Tuning an antibody Fv against a helical surface of ZapA

This site on the Bacillota cell division protein ZapA posed a mixed chemical problem. Its helices placed aromatic and aliphatic side chains among many charged ones, mostly acidic, so a binder had to cover nonpolar surface while leaving polar groups either solvated or paired.

Target sequence: MGEDRNKVNVRIFGEEYTLKGRANPEYIKEIAHYVDAIMQEIKERNPKLASTQVAVLAAVNIADLYFTSRWNEKGWAAREKGDDKPEGGEE

Starting Fv: VH: EVQLVESGGGLVQPGGSLRLSCAASGFTFNAYAMNWVRQAPGKGLEWVGFIRTLLGETTTEYSTSVKGRFTISRDNSKNTLYLQMNSLRAEDTAVYYCARGTYPSYLQFWGQGTLVTVSS VL: DIQMTQSPSSLSASVGDRVTITCRASSSVRYLHWYQQKPGKAPKLLIYDASTLRSGVPSRFSGSGSGTDYTLTISSLQPEDFATYYCQQYSSGTITFGQGTKLEIK

Predicted structure:
């Protein structure tokens, strides 16, 4: 009964990688395709970027989507706290 | 447990307007491109358009058959995708599917569809 | 717009047969995907990025191709494979479906 880890070979932006982790191999392939798709879109919009610059911008894009999604999930709680108006306002 | 539920379909006269909604759950909504795909009765699939965000910029793309008449929008705080359809024509009659795209590439999850009938 | 042409438009085959469906693009595409649709149901993704099987798709399904020419193969046809099959491309902000291939089992 060994470790429950998977090795998955993927291709991202023309390069091959072996990714290892506990996640389902199909999930690993899906996120690799997601990263590849973002990198391709960035390159198409900015054809002069080097591959490392494309990768950094993809990481920035993913980080932005992550933090924006966490803000949306918590935004109603923050708004309700900030909605501390005096009584007698409009209803 | 990804779910996509379309609503707002119905009967409308030519030249009319209709707004479809797609309620999404079970995934990080703003991380994916969201698509509308339609299928006329007895016909094949036709992509309508998508909305996605890249580097803080939200863009939409449309098929030529609907460009200028349809508008796709999303409300990430409500996990809801919209399709505003204006200047409807008989050839717009179809089942309209909401579909989640993998940053727009393939369409992994689909709703059940909502029927729009454009008829006098 | 890139046009996707599937061949054949329809075919009949027997259980156990090897079936091949082709998809040709009018110009090179970045990504190509395959879908199965049964009557009254939404389409279902089978294969993405030409050859990668989605989880839960039987291994009798396979995909290949690049550029403009792509192939879906069912190595040993089963009764549940009766459906319409669509290819779909993505390139530079547009999505296009093939016209569909109706597969009938005899």

All structures and binding effects here were model predictions, and experiments might show something different. Numbering is sequential along each chain and follows no antibody scheme. Each mutant was built on, and compared with, the best design so far.

1. With heavy-chain T102->N and light-chain R54->Q present, the binder's predicted hold on the target tightened. In CDR-H3, threonine had rested against target Y34, whereas asparagine touched both H33 and Y34 and hydrogen-bonded to the target backbone at E30 and Y34. In CDR-L2, glutamine grazed target E30 where arginine had lacked a steady partner. The reach of the asparagine amide offered a plausible explanation, but neither mutation was isolated. Both were carried forward.

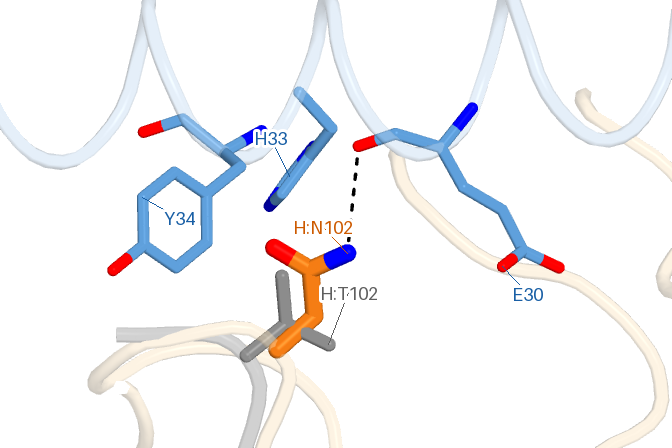
Heavy-chain T102->N beside target E30, H33 and Y34, with the old side chain gray, the new one orange and target residues blue. These views use one predicted model apiece and draw its polar contacts as dashes; the text counts only contacts that most of the models share.

2. When heavy-chain Y103->K was introduced, the target was predicted to be held far more weakly. This CDR-H3 tyrosine had lain across target Y34, A37, I38 and E41, and the mutant had no reliable bound arrangement. A flexible, charged chain was probably a poor substitute for a broad ring on this largely nonpolar patch. Tyrosine stayed.

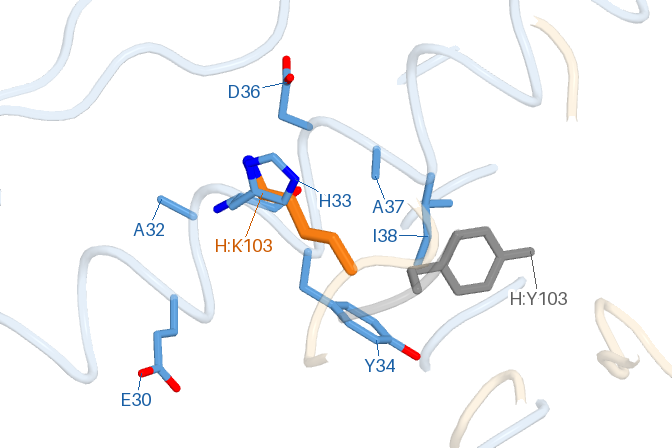
Heavy-chain Y103->K laid onto the earlier design's pose, near target Y34, A37 and I38.

3. The computed affinity of the mutant with heavy-chain L54->Q and light-chain Y31->K decreased sharply. The CDR-H2 leucine had contacted target E41 and I42, while glutamine lay against N61, and neighbouring heavy-chain L55 moved its backbone hydrogen bond from target N61 to D64. In CDR-L1, lysine still touched target H33 and replaced tyrosine's hydrogen bond to D36 with a salt bridge. The charge pair apparently could not offset the other changes, and both mutations were dropped.

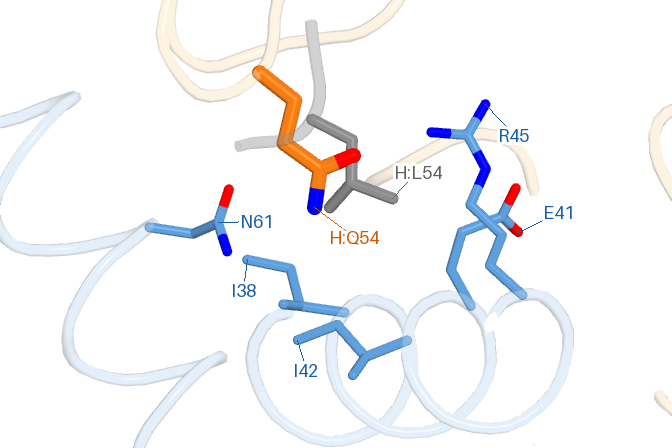
Heavy-chain L54->Q with target E41, I42 and N61.

4. For the heavy-chain A31->P mutant, the modelled interface bound about as well as before. This CDR-H1 position hydrogen-bonded to target Y34 through its backbone, and proline preserved that bond, which may explain the tolerance. Heavy-chain Y32 stopped resting on target Y34, and light-chain Y90 on target E41, without evident cost. The best design so far kept alanine.

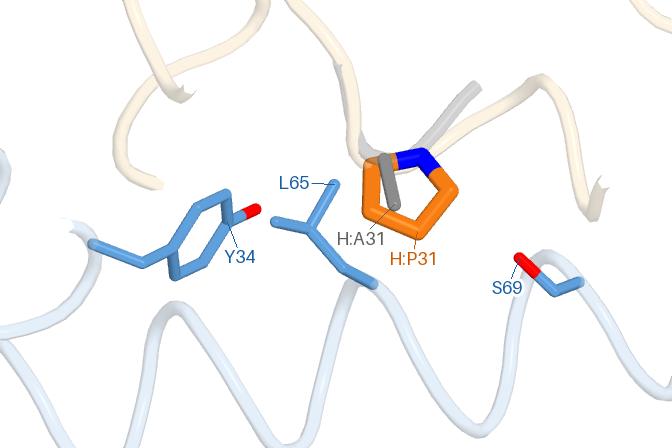
Heavy-chain A31->P with target Y34, L65 and S69.

5. Per the model, heavy-chain Y103->M probably impaired recognition severely. Tyrosine's contacts with target Y34, A37, I38 and E41 gave way to a complex that could not be placed with confidence. Since methionine is nonpolar, hydrophobicity alone seemed insufficient, and the ring's shape or its hydroxyl likely mattered. The mutation was discarded.

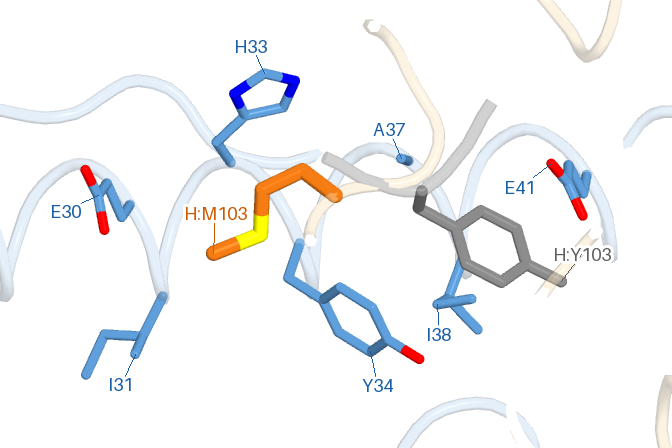
Heavy-chain Y103->M with target Y34, A37, I38 and E41.

6. With heavy-chain L54->V and light-chain Y90->K in place, the predicted hold loosened greatly. The leucine had touched target E41 and I42, and the CDR-L3 tyrosine had both leaned on E41 and hydrogen-bonded to it. No dependable pose emerged, so the cause stayed uncertain. Valine may have been too short, or lysine unable to replace the ring despite its complementary charge. Neither was kept.

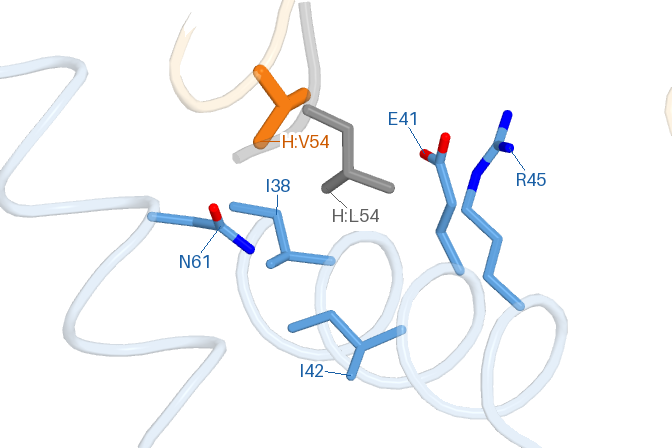
Heavy-chain L54->V with target E41, I42 and R45.

7. With heavy-chain A31->V, the target was expected to be held about equally tightly. Valine retained the backbone hydrogen bond to target Y34 and added contact with that residue, while heavy-chain Y32 lost its own. This looked like an even trade at a position that accepted several compact side chains. Alanine again remained.

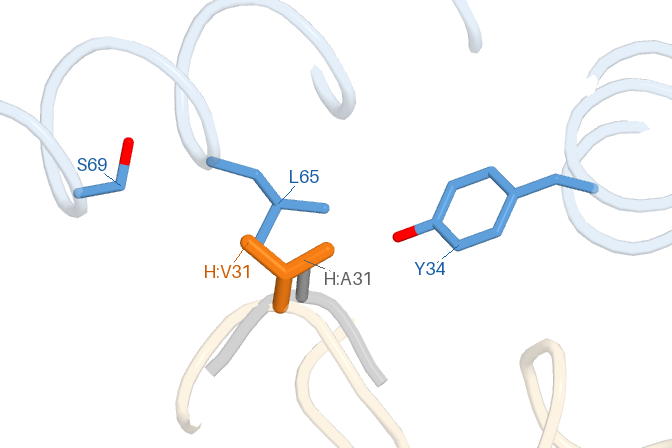
Heavy-chain A31->V with target Y34, L65 and S69.

8. Predicted affinity for the mutant carrying heavy-chain S105->G and light-chain G93->S fell steeply. The CDR-H3 serine had touched and hydrogen-bonded to target H33, whereas the CDR-L3 glycine had no lasting target contact. The mutant could not be positioned reliably. Losing the hydroxyl may have hurt, but adding or removing glycine can also reshape a loop, so either mutation could have been responsible. Both were dropped.

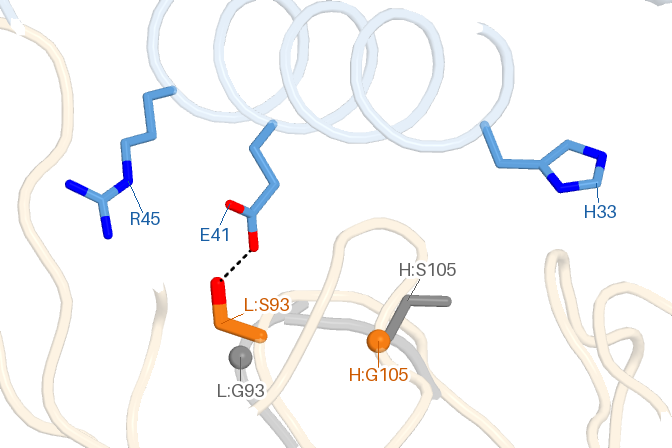
Heavy-chain S105->G and light-chain G93->S with target H33, E41 and R45.

9. For the light-chain Y48->R mutant, the modelled interface bound worse. This framework tyrosine had only skimmed target E26, K29, E30 and H33. Arginine hydrogen-bonded to the backbone of E26 and pressed against E30, and the binder shifted on the target. A cation near two glutamates might seem attractive, but no salt bridge formed, and the shift may have cost more than the new contacts returned. Tyrosine was retained.

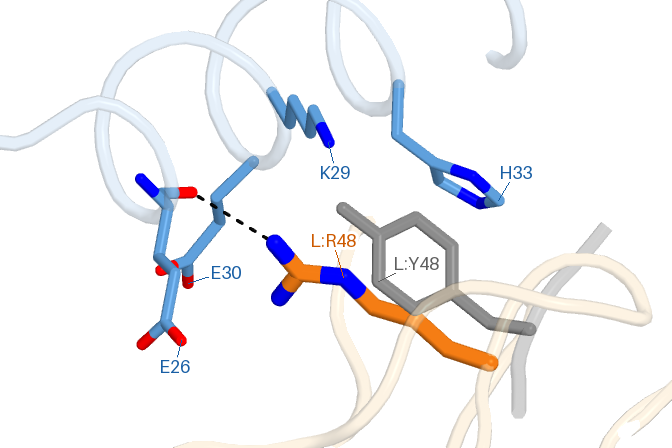
Light-chain Y48->R with target E26, K29, E30 and H33.

10. According to the model, heavy-chain L54->F with heavy-chain Y103->N probably impaired recognition badly. Phenylalanine spread over target I38, E41, R45 and N61, where leucine had met E41 and I42. Asparagine kept only target Y34 from the tyrosine's footprint, and heavy-chain A31 and Y32 lost their contacts with that residue. A bigger side chain in CDR-H2 seemingly could not make up for a smaller one in CDR-H3, although their effects were not separated. Neither went forward.

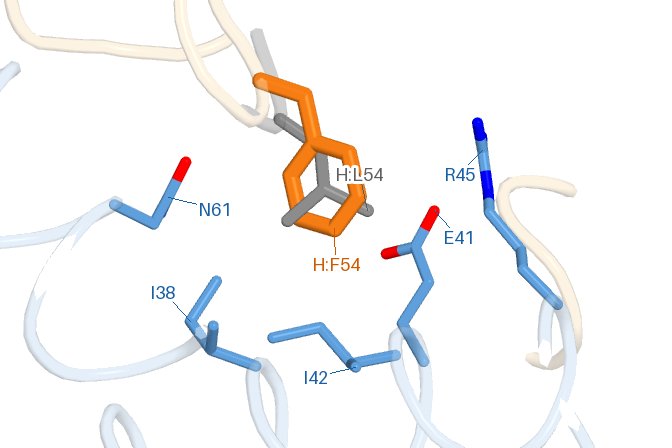
Heavy-chain L54->F with target I38, E41, R45 and N61.

11. Once light-chain Y31->I was present, the computed hold loosened markedly. Tyrosine had lain against target H33 and hydrogen-bonded to D36, while isoleucine made no persistent contact. Heavy-chain N102 and Y103 also lost some of their contacts. The shorter, branched side chain presumably lacked the reach and the donor group to span those target residues, and tyrosine stayed.

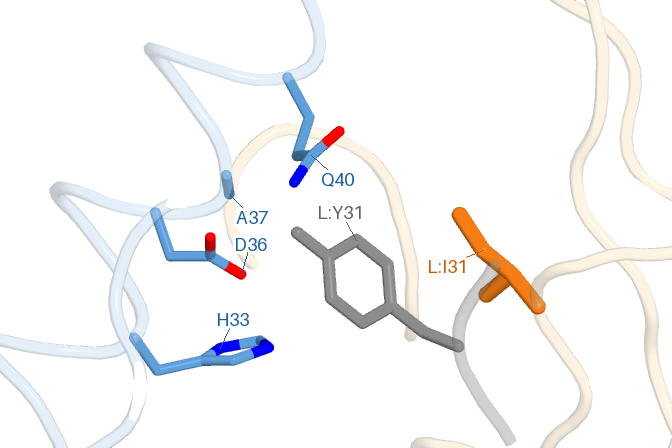
Light-chain Y31->I with target H33, D36, A37 and Q40.

12. When heavy-chain N30->I and heavy-chain A31->P were introduced, the target was predicted to be held more tightly. Asparagine had merely brushed target L65, T68, S69 and N72, but isoleucine settled against T68 and N72. Proline kept the backbone bond to target Y34 and touched L65. Heavy-chain T53 also reached target L65, and the backbone of heavy-chain N76 hydrogen-bonded to target N72. Because proline alone had been neutral in mutant 4, the gain appeared to require isoleucine, perhaps helped by a stiffer loop. Both were carried forward.

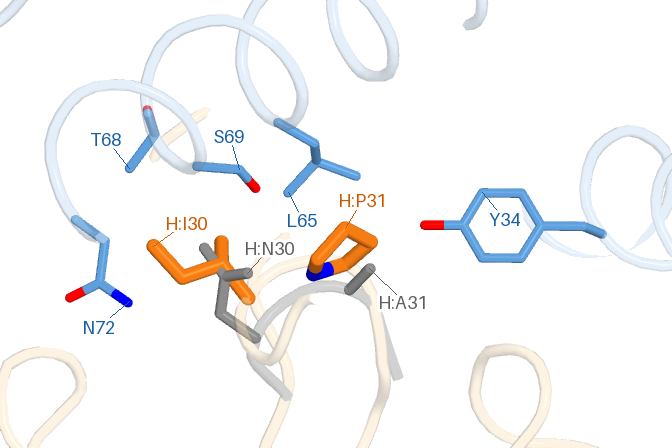
Heavy-chain N30->I and A31->P with target Y34, L65, T68 and N72.

13. The modelled affinity of the mutant with light-chain Y48->K and light-chain L53->G decreased greatly. Lysine turned tyrosine's glancing contacts into a salt bridge with target E26, which glycine also grazed from a CDR-L2 position that had lacked steady contact. Elsewhere, heavy-chain L54 came off target R45, and light-chain Y90 stopped leaning on target E41. Removing two bulky side chains may have weakened support for the loops. Both mutations were rejected.

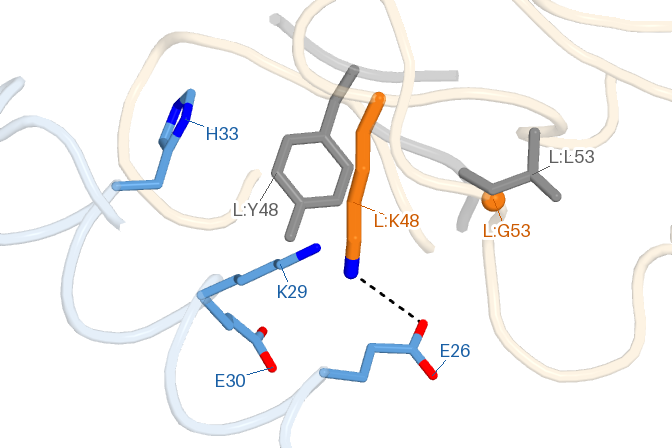
Light-chain Y48->K and L53->G with target E26, K29, E30 and H33.

14. For the heavy-chain Y103->H mutant, the interface was predicted to bind far worse. No trustworthy complex replaced the one in which tyrosine covered target Y34, A37, I38 and E41. Histidine is aromatic but smaller and more polar, which suggested that merely having a ring was not enough. Tyrosine remained.

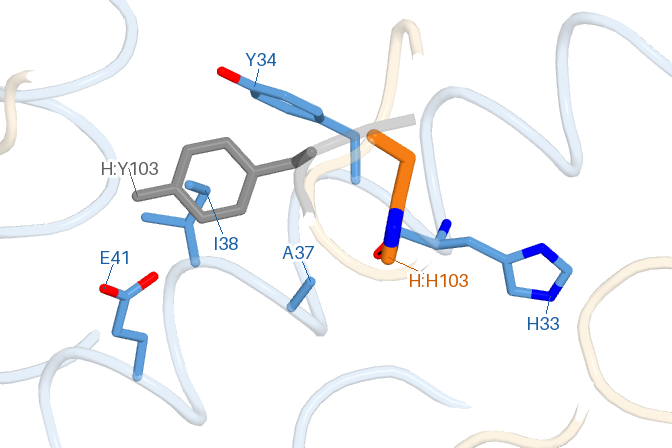
Heavy-chain Y103->H with target Y34, A37, I38 and E41.

15. The model indicated that heavy-chain Y103->R probably damaged recognition severely. Arginine offered length and a flat end group for the same target patch, yet gave no convincing pose. Together with the lysine, methionine and histidine results, this pointed to a need for tyrosine's combination of a broad, neutral ring and a hydroxyl. The best design so far was unchanged.

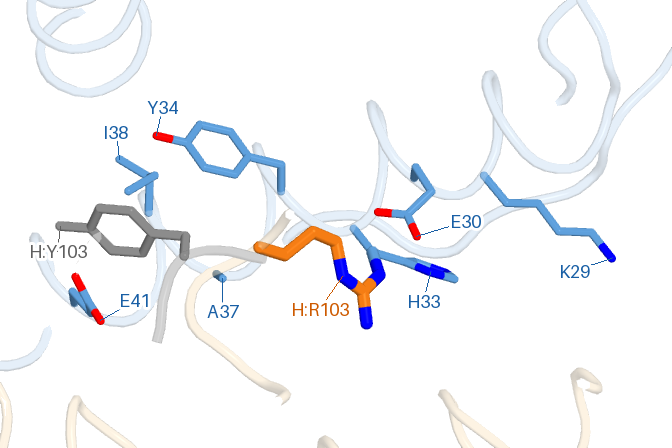
Heavy-chain Y103->R with target Y34, A37, I38 and E41.

16. With heavy-chain Y106->P present, the predicted hold tightened. Proline rested on target H33, as tyrosine had. Next door in CDR-H3, heavy-chain S105 exchanged its side-chain hydrogen bond and packing with target H33 for a backbone hydrogen bond, while heavy-chain R52 took over packing against target E41 from heavy-chain L54. Proline's restricted backbone may have favored a loop shape suited to the helix. The mutation was carried forward.

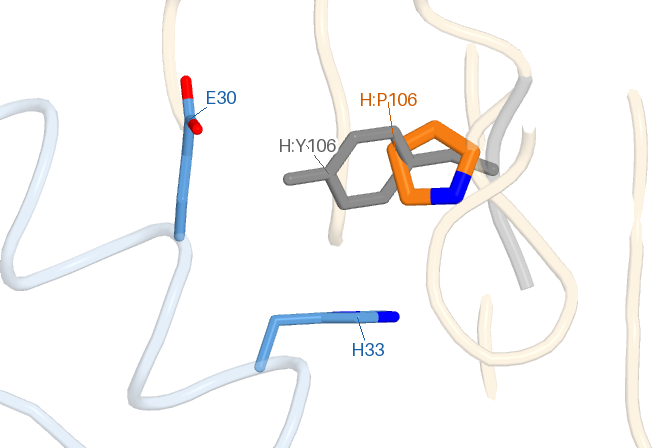
Heavy-chain Y106->P with target E30 and H33.

17. With heavy-chain N102->S, the target was expected to be held about as tightly as before. Serine only brushed target H33 and Y34, where asparagine had sat against both. However, heavy-chain E57 gained a salt bridge to target R45, and light-chain Y90 again leaned on target E41, which may have compensated. Asparagine was kept.

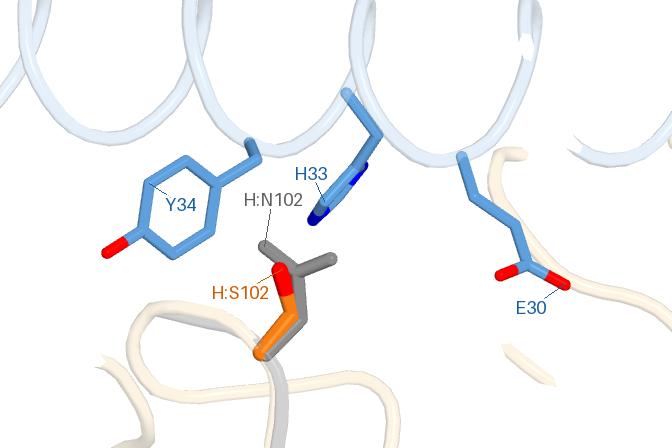
Heavy-chain N102->S with target E30, H33 and Y34.

18. The computed affinity of the mutant with heavy-chain P31->A and heavy-chain P106->Y decreased sharply. Alanine retained the backbone bond to target Y34 and tyrosine still touched H33, so the local contacts did not explain the result. The binder shifted, however, and heavy-chain T28, I30 and T53 lost contacts with target E73, N72 and L65, respectively. This fitted a role in loop shape for one or both prolines, and both stayed.

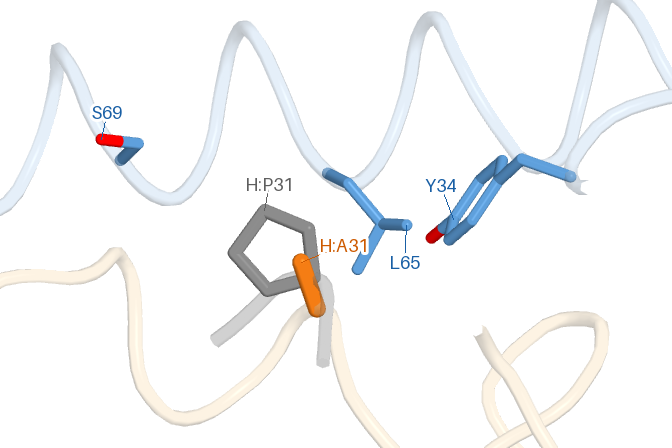
Heavy-chain P31->A with target Y34, L65 and S69.

The best design overall was mutant 16, carrying heavy-chain N30->I, A31->P, T102->N and Y106->P plus light-chain R54->Q. It was predicted to bind far better than the starting Fv, with a confidently modelled interface.

Final Fv: VH: EVQLVESGGGLVQPGGSLRLSCAASGFTFIPYAMNWVRQAPGKGLEWVGFIRTLLGETTTEYSTSVKGRFTISRDNSKNTLYLQMNSLRAEDTAVYYCARGNYPSPLQFWGQGTLVTVSS VL: DIQMTQSPSSLSASVGDRVTITCRASSSVRYLHWYQQKPGKAPKLLIYDASTLQSGVPSRFSGSGSGTDYTLTISSLQPEDFATYYCQQYSSGTITFGQGTKLEIK

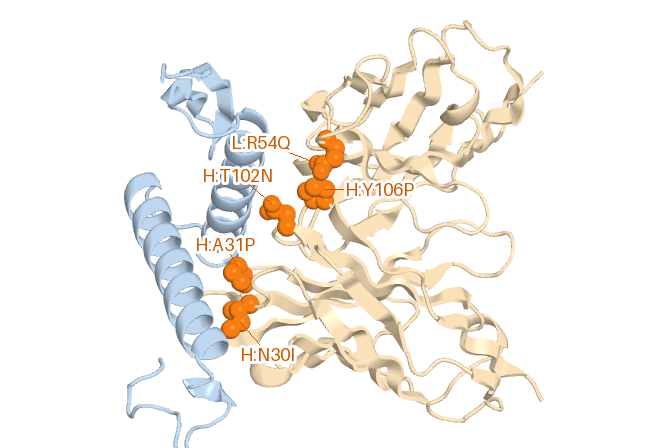
The final complex, with the target pale blue, the binder pale orange and side chains that differ from the start as orange spheres.

Most clearly, the predictions favored tyrosine at heavy-chain 103, covering target Y34, A37 and I38 and, in the final complex, hydrogen-bonding to N61. They also favored tyrosine at light-chain 31, spanning target H33 and D36. Heavy-chain 30 suited a nonpolar side chain against target T68 and N72, in company with heavy-chain P31. Beside target H33, heavy-chain 106 suited proline, and heavy-chain 102 accepted a small polar residue, either asparagine or serine.

The favored interface also retained heavy-chain S105 at target H33, heavy-chain L54 and L55 at target R45 and N61, and heavy-chain R52 and light-chain Y90 as polar partners for target E41, though none of these was mutated alone. The predictions argued against replacing the central tyrosines, removing both prolines together, or trading aromatic residues for lysine or arginine just because the target was acidic. Even the mutants that gained a salt bridge that way were predicted to bind far more weakly.